User: How does this minibinder sit on its target, bacterial shikimate kinase?

Target: MLENDNNNIFLIGPMGSGKTSVGAIVAKILAKEFHDTDQEIEAGTGVDISYVFDVEGEMGFRKREEKLVTAITQKKNIVLATGGGAIESEKNRHCLASNGFVVYLETSLEDQVLRARPSGKRPLLQNVDPKKKLQELMHKRKSLYESIADTIVKTEGHNSHSLAKQVIENFDAHRNSKP

Starting design: MKMTEEEILNRFFKLEYKYDKAFDKAMEAIDNNDGDEVPDALKKVIDRRDAFEEFFDEIDKQIEEQ

Folding the sequences together gives this model.
């Protein structure tokens, strides 16, 4: 799908993975334009993401996000940091996978926050147990990150500069391995 | 007053965004060696984690009242 080298790096991953900080450092080092989907939505709407969720709901936010990802991934020589939920859109996954080098910044923090704890009472019906629904959402996201990642970089025990160095090394290795 | 599944998801996404934003600011403060800013940035990350814990406690309470 990458017929021309667009020279793009896309950072995906859950909350607390450092996508924005790592992405900004990578972009600075490689002299690429840096984009962050959440920041661009805030700039375009004039309000923060929490307000967009309040007014338009998740569905409205995801439509804005999808339109932005579609437009940004057509650019060349960029680093893009995406929101944690951007992966849920099949269109976003296609745009990311087709137009750049996808780096999954993996962290265990999300799993730790959402680890199941039995109530100690009795099992609840699945459609009335929203905690289980949130766990299913996070497992689905993890599977989706893995499905389009060109490389996975584990974030625990590393600062932003160390992670940026690893991203750049993996990017260079990926480009050198292309026939 | 019980939260609907939609309200629970919307609150989760807002908490996720706020945590992620605080986490990135803390990383930036550490990367810049801004010793005056780091303690405040880390406190905000902890506050956002605590908000998650409170939210999950609210969900658990709602489930137990069913």
């Amino acid at each position: 799908m990458l017929e021309n080298d667009n020279n793009n790096i896309f950072l995906i991953g859950p909350m607390g993975s450092g996508k924005t900080s790592v992405g900004a450092i990578v972009a600075k080092i490689l002299a690429k334009e840096f984009h962050d989907t959440d920041q661009e939505i805030e700039a375009g709407t004039g309000v923060d993401i929490s307000y967009v969720f309040d007014v338009e709901g998740e569905m409205g936010f995801r439509k804005r996000e999808e339109k932005l990802v579609t437009a940004i991934t057509q650019k060349k020589n960029i680093v893009l940091a995406t929101g944690g939920g951007a992966i849920e859109s099949e269109k976003n996954r296609h745009c990311l996978a087709s137009n750049g080098f996808v780096v999954y910044l993996e962290t265990s923090l999300e799993d730790q926050v959402l680890r199941a704890r039995p109530s100690g009472k009795r099992p609840l019906l699945q459609n009335v147990d929203p905690k289980k629904k949130l766990q299913e959402l996070m497992h689905k996201r993890k599977s989706l990150y893995e499905s389009i990642a060109d490389t996975i970089v584990k974030t625990e025990g590393h600062n932003s500069h160390s992670l940026a160095k690893q991203v750049i090394e993996n990017f260079d290795a990926h480009r050198n391995s292309k026939p | 007053m019980k939260m609907t599944e939609e309200e629970i998801l919307n609150r989760f996404f807002k908490l996720e965004y706020k945590y992620d934003k605080a986490f990135d600011k803390a990383m930036e403060a550490i990367d810049n060696n801004d010793g005056d800013e780091v303690p405040d940035a880390l406190k905000k990350v902890i506050d956002r984690r605590d908000a998650f814990e409170e939210f999950f406690d609210e969900i658990d309470k709602q489930i137990e009242e069913q």

Model: Mostly along its first helix. Binder F12 and F13 cover hydrophobic target side chains, while binder D20 and D24 meet the target's G16 to S21 stretch. The second helix adds F52 and F56. All structures and binding effects here are computed, and would need experiments to confirm. Each round is compared with the reference, the best design so far.

User: Does binding get worse or better with N10R/D24N/M27E/P39L?

Model: Far worse, the prediction says. Binder D24 and M27 originally meet target T20 and S21, among others. The variant has no reliable placement, so contacts cannot single out a cause.

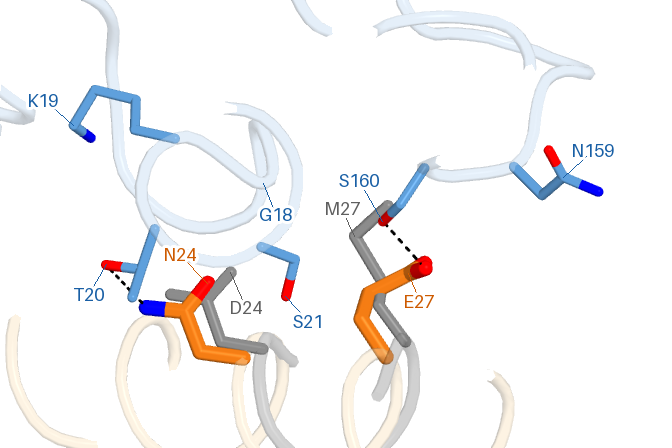
D24N and M27E near target T20, S21 and S160, with old side chains gray, new ones orange and target residues blue. Only one of the repeated predictions is pictured each time, with dashes for its possible hydrogen bonds; a bond that most other predictions lack is treated as absent in the text.

User: Would K14L/E28I/F52R/F56V be expected to raise or lower binding?

Model: Lower it sharply, most likely. No dependable complex emerges. Removing the charge paired with target D54 and two rings against target V113 may both contribute.

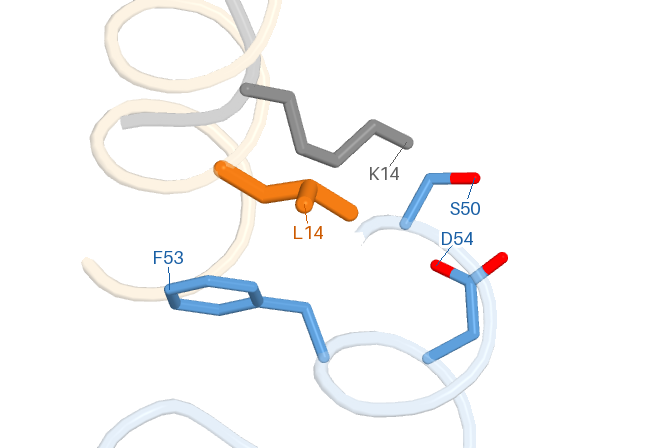
K14L beside target S50, F53 and D54.

User: How does Y19F stack up against the reference?

Model: Ahead in predicted binding, so it carries forward. The ring keeps target M15 and L109 and trades G16 for V113, while binder I59 gains target P130. Dropping the hydroxyl probably suits this hydrophobic patch.

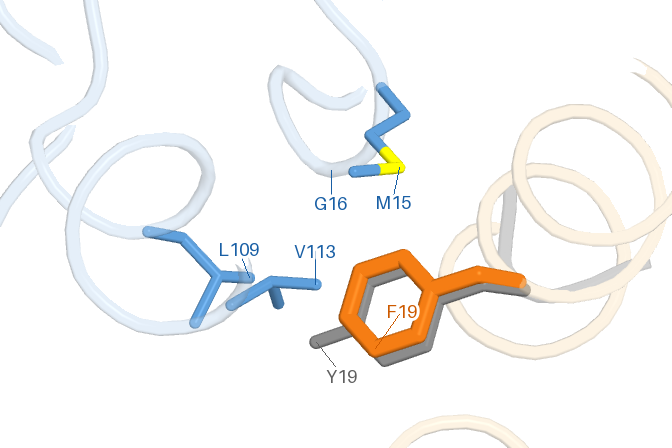
Y19F among target M15, G16, L109 and V113.

User: Is binding worse or better with E53H/F55L?

Model: Better, as modelled, and both edits join the reference. On the second helix, H53 reaches target L124 where glutamate had no stable partner, and L55 gives up a marginal touch on target L134. Binder L9 now meets that leucine. Either edit could be responsible.

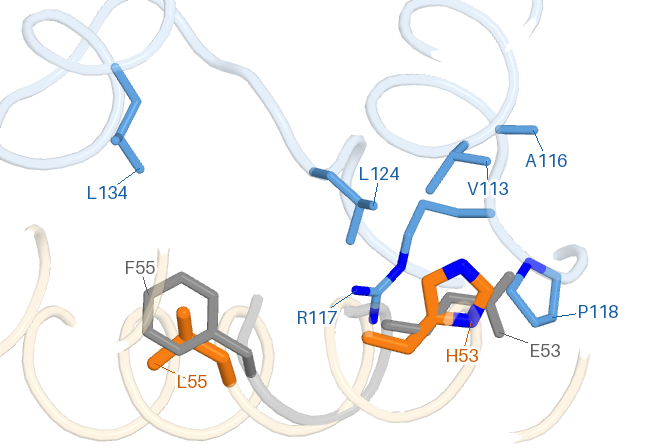
E53H and F55L with target V113, L124 and L134.

User: Should F12L/D24N raise or lower binding?

Model: Lower it, by prediction. Binder F12 spans target L114, L134 and M138, whereas leucine reaches only L134. Binder N24 keeps most of the aspartate's contacts, so the smaller hydrophobic side chain is the likelier cause.

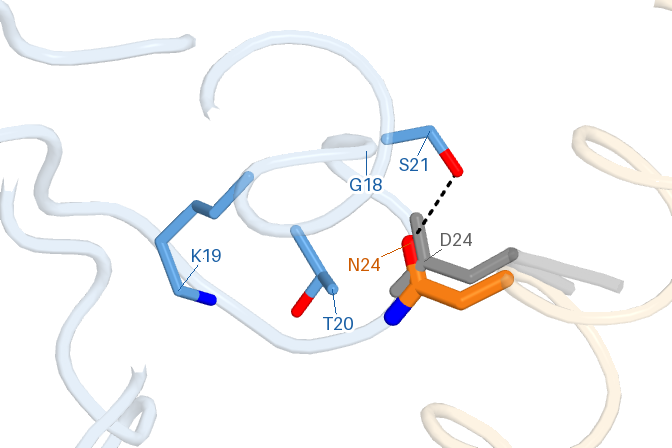
D24N beside target T20 and S21.

User: Where does F19S/D31T stand against the reference?

Model: Far behind in computed binding, with no trustworthy placement. Serine presumably cannot replace the ring against target M15, L109 and V113, though binder D31's hydrogen bond to target S160 is also at stake.

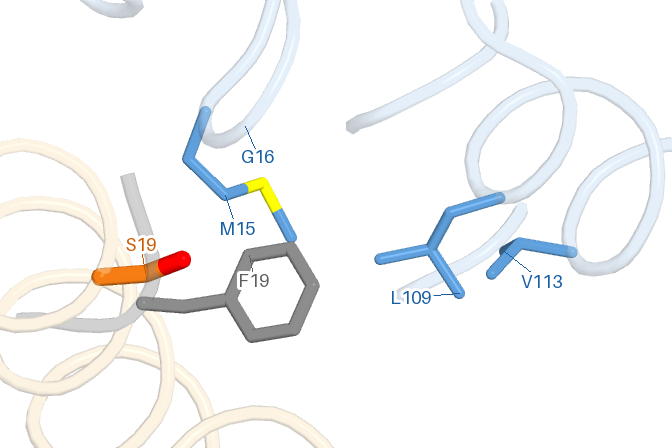
F19S among target M15, L109 and V113.

User: Does D24L/F52Y make binding worse or better?

Model: Much worse is the prediction, and the binder's position is uncertain. Leucine cannot make side-chain hydrogen bonds to target S21, and tyrosine brings a hydroxyl to a ring facing target M15, V113 and L114. Either might hurt.

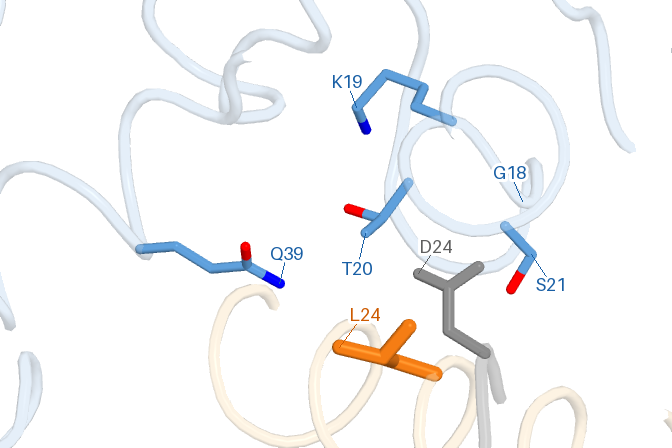
D24L near target K19, T20 and S21.

User: Would K14H raise or lower binding?

Model: It is expected to lower it. Lysine lies against target S50 and F53 and forms a salt bridge with D54. Histidine retains only F53, probably because it is shorter and mostly uncharged. New second-helix contacts do not compensate.

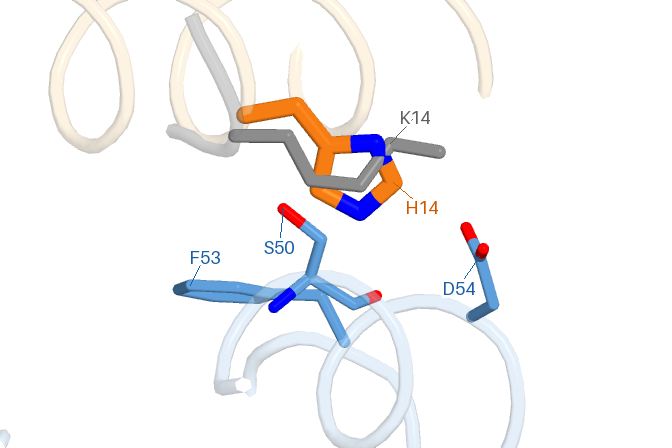
K14H beside target S50, F53 and D54.

User: How does F13W/E16K/F23S/R49K compare?

Model: Far behind, as predicted. Binder K16 pairs with target E110 but faces the positive R141, formerly a salt-bridge partner. Binder S23 only grazes target G16 and L109, which the ring covered. These costs may outweigh binder W13's new hydrogen bond to target E58. Binder K49 still meets target V113.

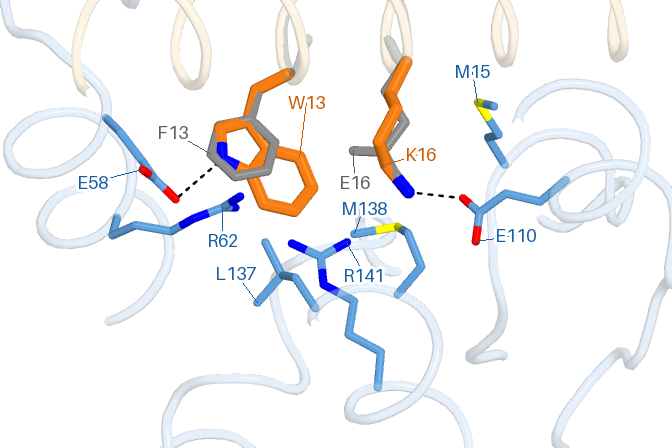
F13W and E16K with target E58, E110 and R141.

User: Worse or better with N10D/D20E/F56V/D60N?

Model: Predicted binding is far worse, without a convincing complex. Lengthening binder D20 could disturb its fit at target G16 and K19, V56 offers less packing surface, and N60 lacks the charge that paired with target K131.

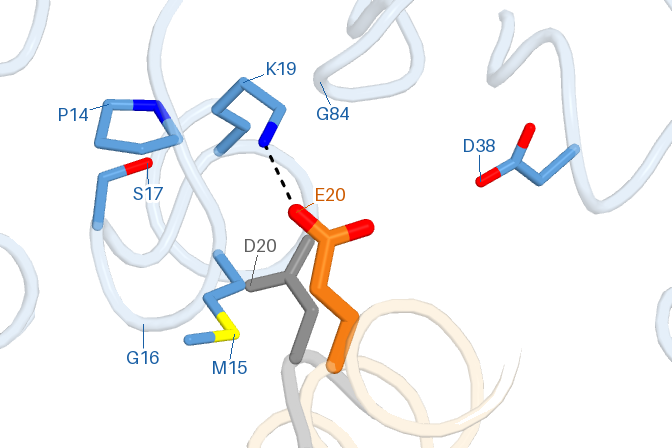
D20E near target M15, G16 and K19.

User: Is N10L/F13D expected to raise or lower binding?

Model: Lower it greatly, most likely. Binder L10 now rests on target F53 and E58, but position 13 exchanges its packing there for salt bridges to target R62 and R141, and the binder shifts. Charge pairing seems a poor substitute for the ring.

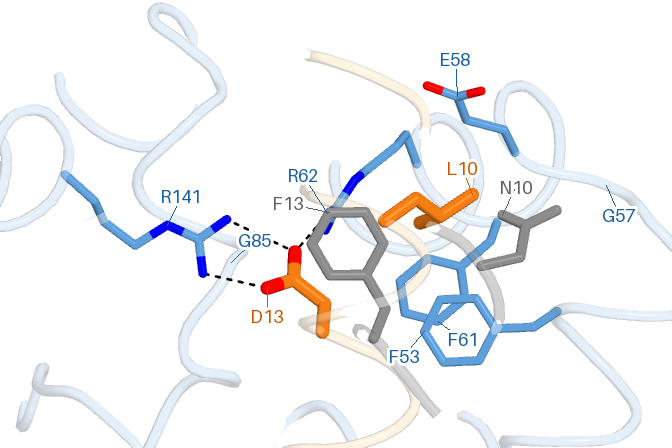
F13D and N10L with target F53, E58, R62 and R141.

User: How does N10T stack up?

Model: Roughly level in predicted binding, so the reference keeps N10. Asparagine skims target F53, G57 and E58, and threonine skims only F53, so there is apparently little to lose.

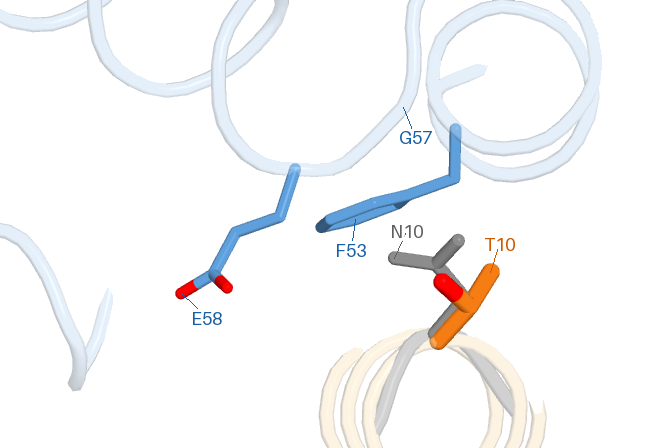
N10T beside target F53, G57 and E58.

User: Does binding get worse or better with L9F/K18E/D24N/M27Q?

Model: Better, by prediction, and all four edits carry forward. Binder E18 turns a faint contact with target S50 into a hydrogen bond, and Q27 hydrogen-bonds to target S160 where methionine only packed. Binder N24 bonds to target T20 instead of S21, while F9 stays on target L134. Elsewhere, binder N10 gains a bond to the target F53 backbone, and binder D20 loses its bridge to target K19. The new hydrogen bonds may help, but no edit is isolated.

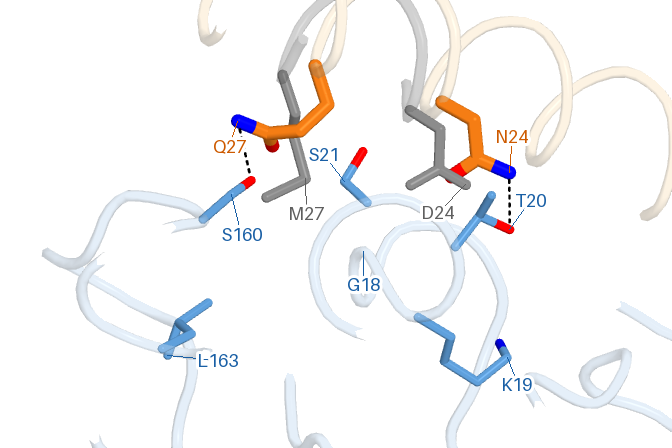
D24N and M27Q near target T20, S21 and S160.

User: Would N10I/F12Y/E16D/F23N raise or lower binding?

Model: A steep drop is predicted, with no reliable docking. Isoleucine cannot reproduce asparagine's bonds to the target backbone, aspartate may fall short of target R141, and two hydrophobic contacts become more polar. Their separate effects are unknown.

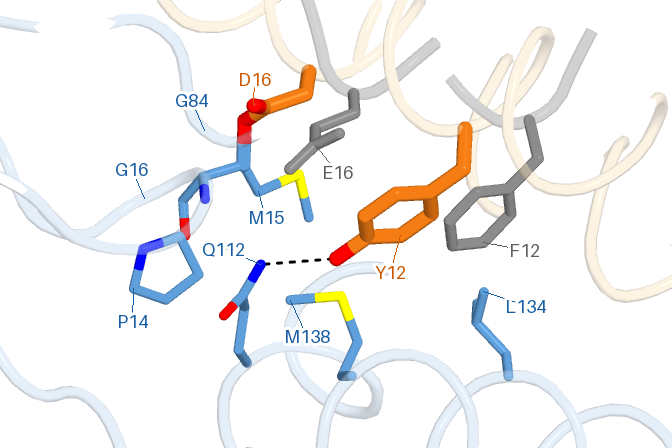
E16D and F12Y with target M15, L134 and M138.

User: How does N24D/R48E/H53Q/L55F fare against the reference?

Model: Behind it, as modelled. Binder Q53 loses the hydrogen bond that histidine now makes to the target V113 backbone, which may matter. Binder D24 still bonds to target T20, and positions 48 and 55 make little or no contact.

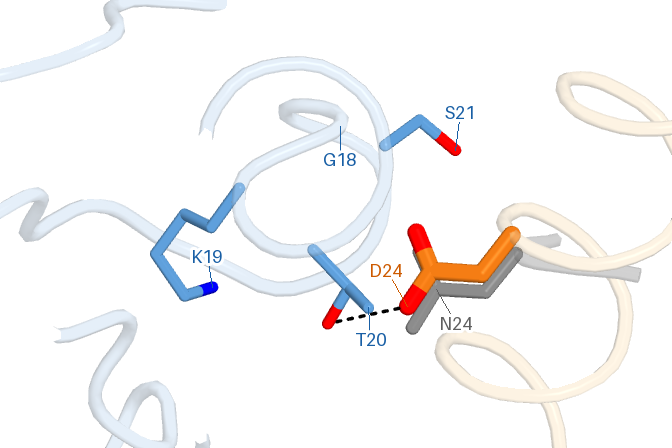
N24D beside target K19, T20 and S21.

User: Is binding worse or better with I8L/F9M/E18Y/F23Q?

Model: Far worse, in the prediction. The first three keep their target partners, P130, L134 and S50. Binder Q23 bonds to the target G16 backbone but leaves L109, and binder N10 loses its backbone bonds. Those losses could explain the drop.

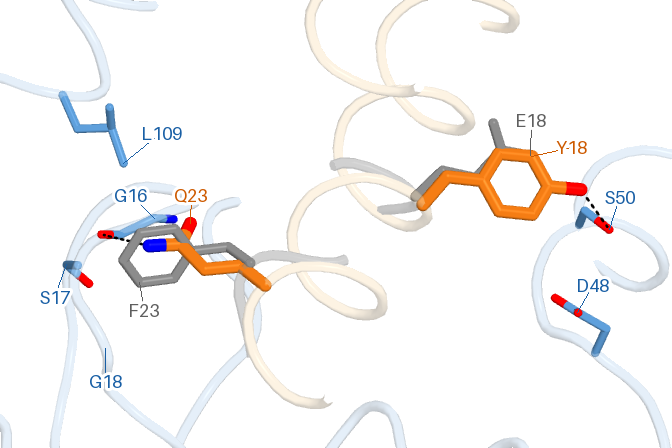
F23Q and E18Y with target G16, S50 and L109.

User: Should N10D/E16N/F56H/I59R raise or lower binding?

Model: It is expected to fall substantially, and no clear placement results. Binder N16 lacks the charge for target R141, while H56 and R59 replace hydrophobic contacts at target K131, with arginine possibly repelling that lysine. Binder D10 may also forfeit backbone bonding.

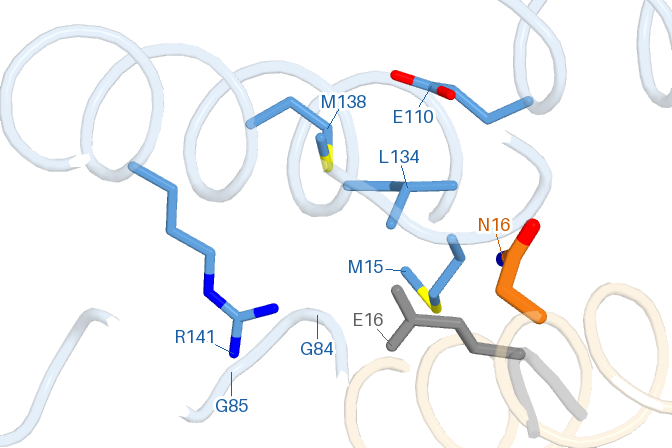
E16N near target M15, E110 and R141.

User: Which design is best overall?

Model: The one carrying L9F/K18E/Y19F/D24N/M27Q/E53H/F55L, with a confidently modelled interface and far better predicted binding than the start: MKMTEEEIFNRFFKLEYEFDKAFNKAQEAIDNNDGDEVPDALKKVIDRRDAFHELFDEIDKQIEEQ

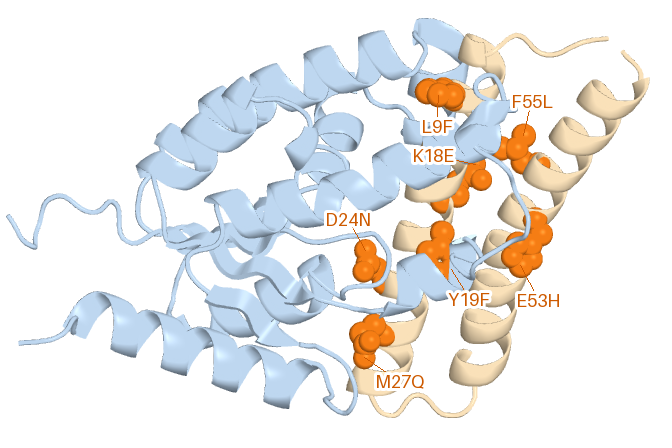
The whole final complex, with the target pale blue, the binder pale orange and side chains that differ from the start as orange spheres.

User: What does this target want from a binder?

Model: The predictions favor phenylalanines on its hydrophobic patches: binder F12 on target L114, L134 and M138, binder F13 on target F53 and L137, binder F19 and F23 around target L109, and binder F52 and F56 around target L114.

Around these, they favor salt bridges from binder K14, E16 and D60 to target D54, R141 and K131, respectively. Binder positions 10, 18, 20, 24, 27 and 53 suit side chains that hydrogen-bond to target hydroxyls or backbone.

Avoid shrinking the rings, making them polar or removing the paired charges. Single edits support F19 over tyrosine and K14 over histidine; the other preferences are inferred from contacts and combined edits.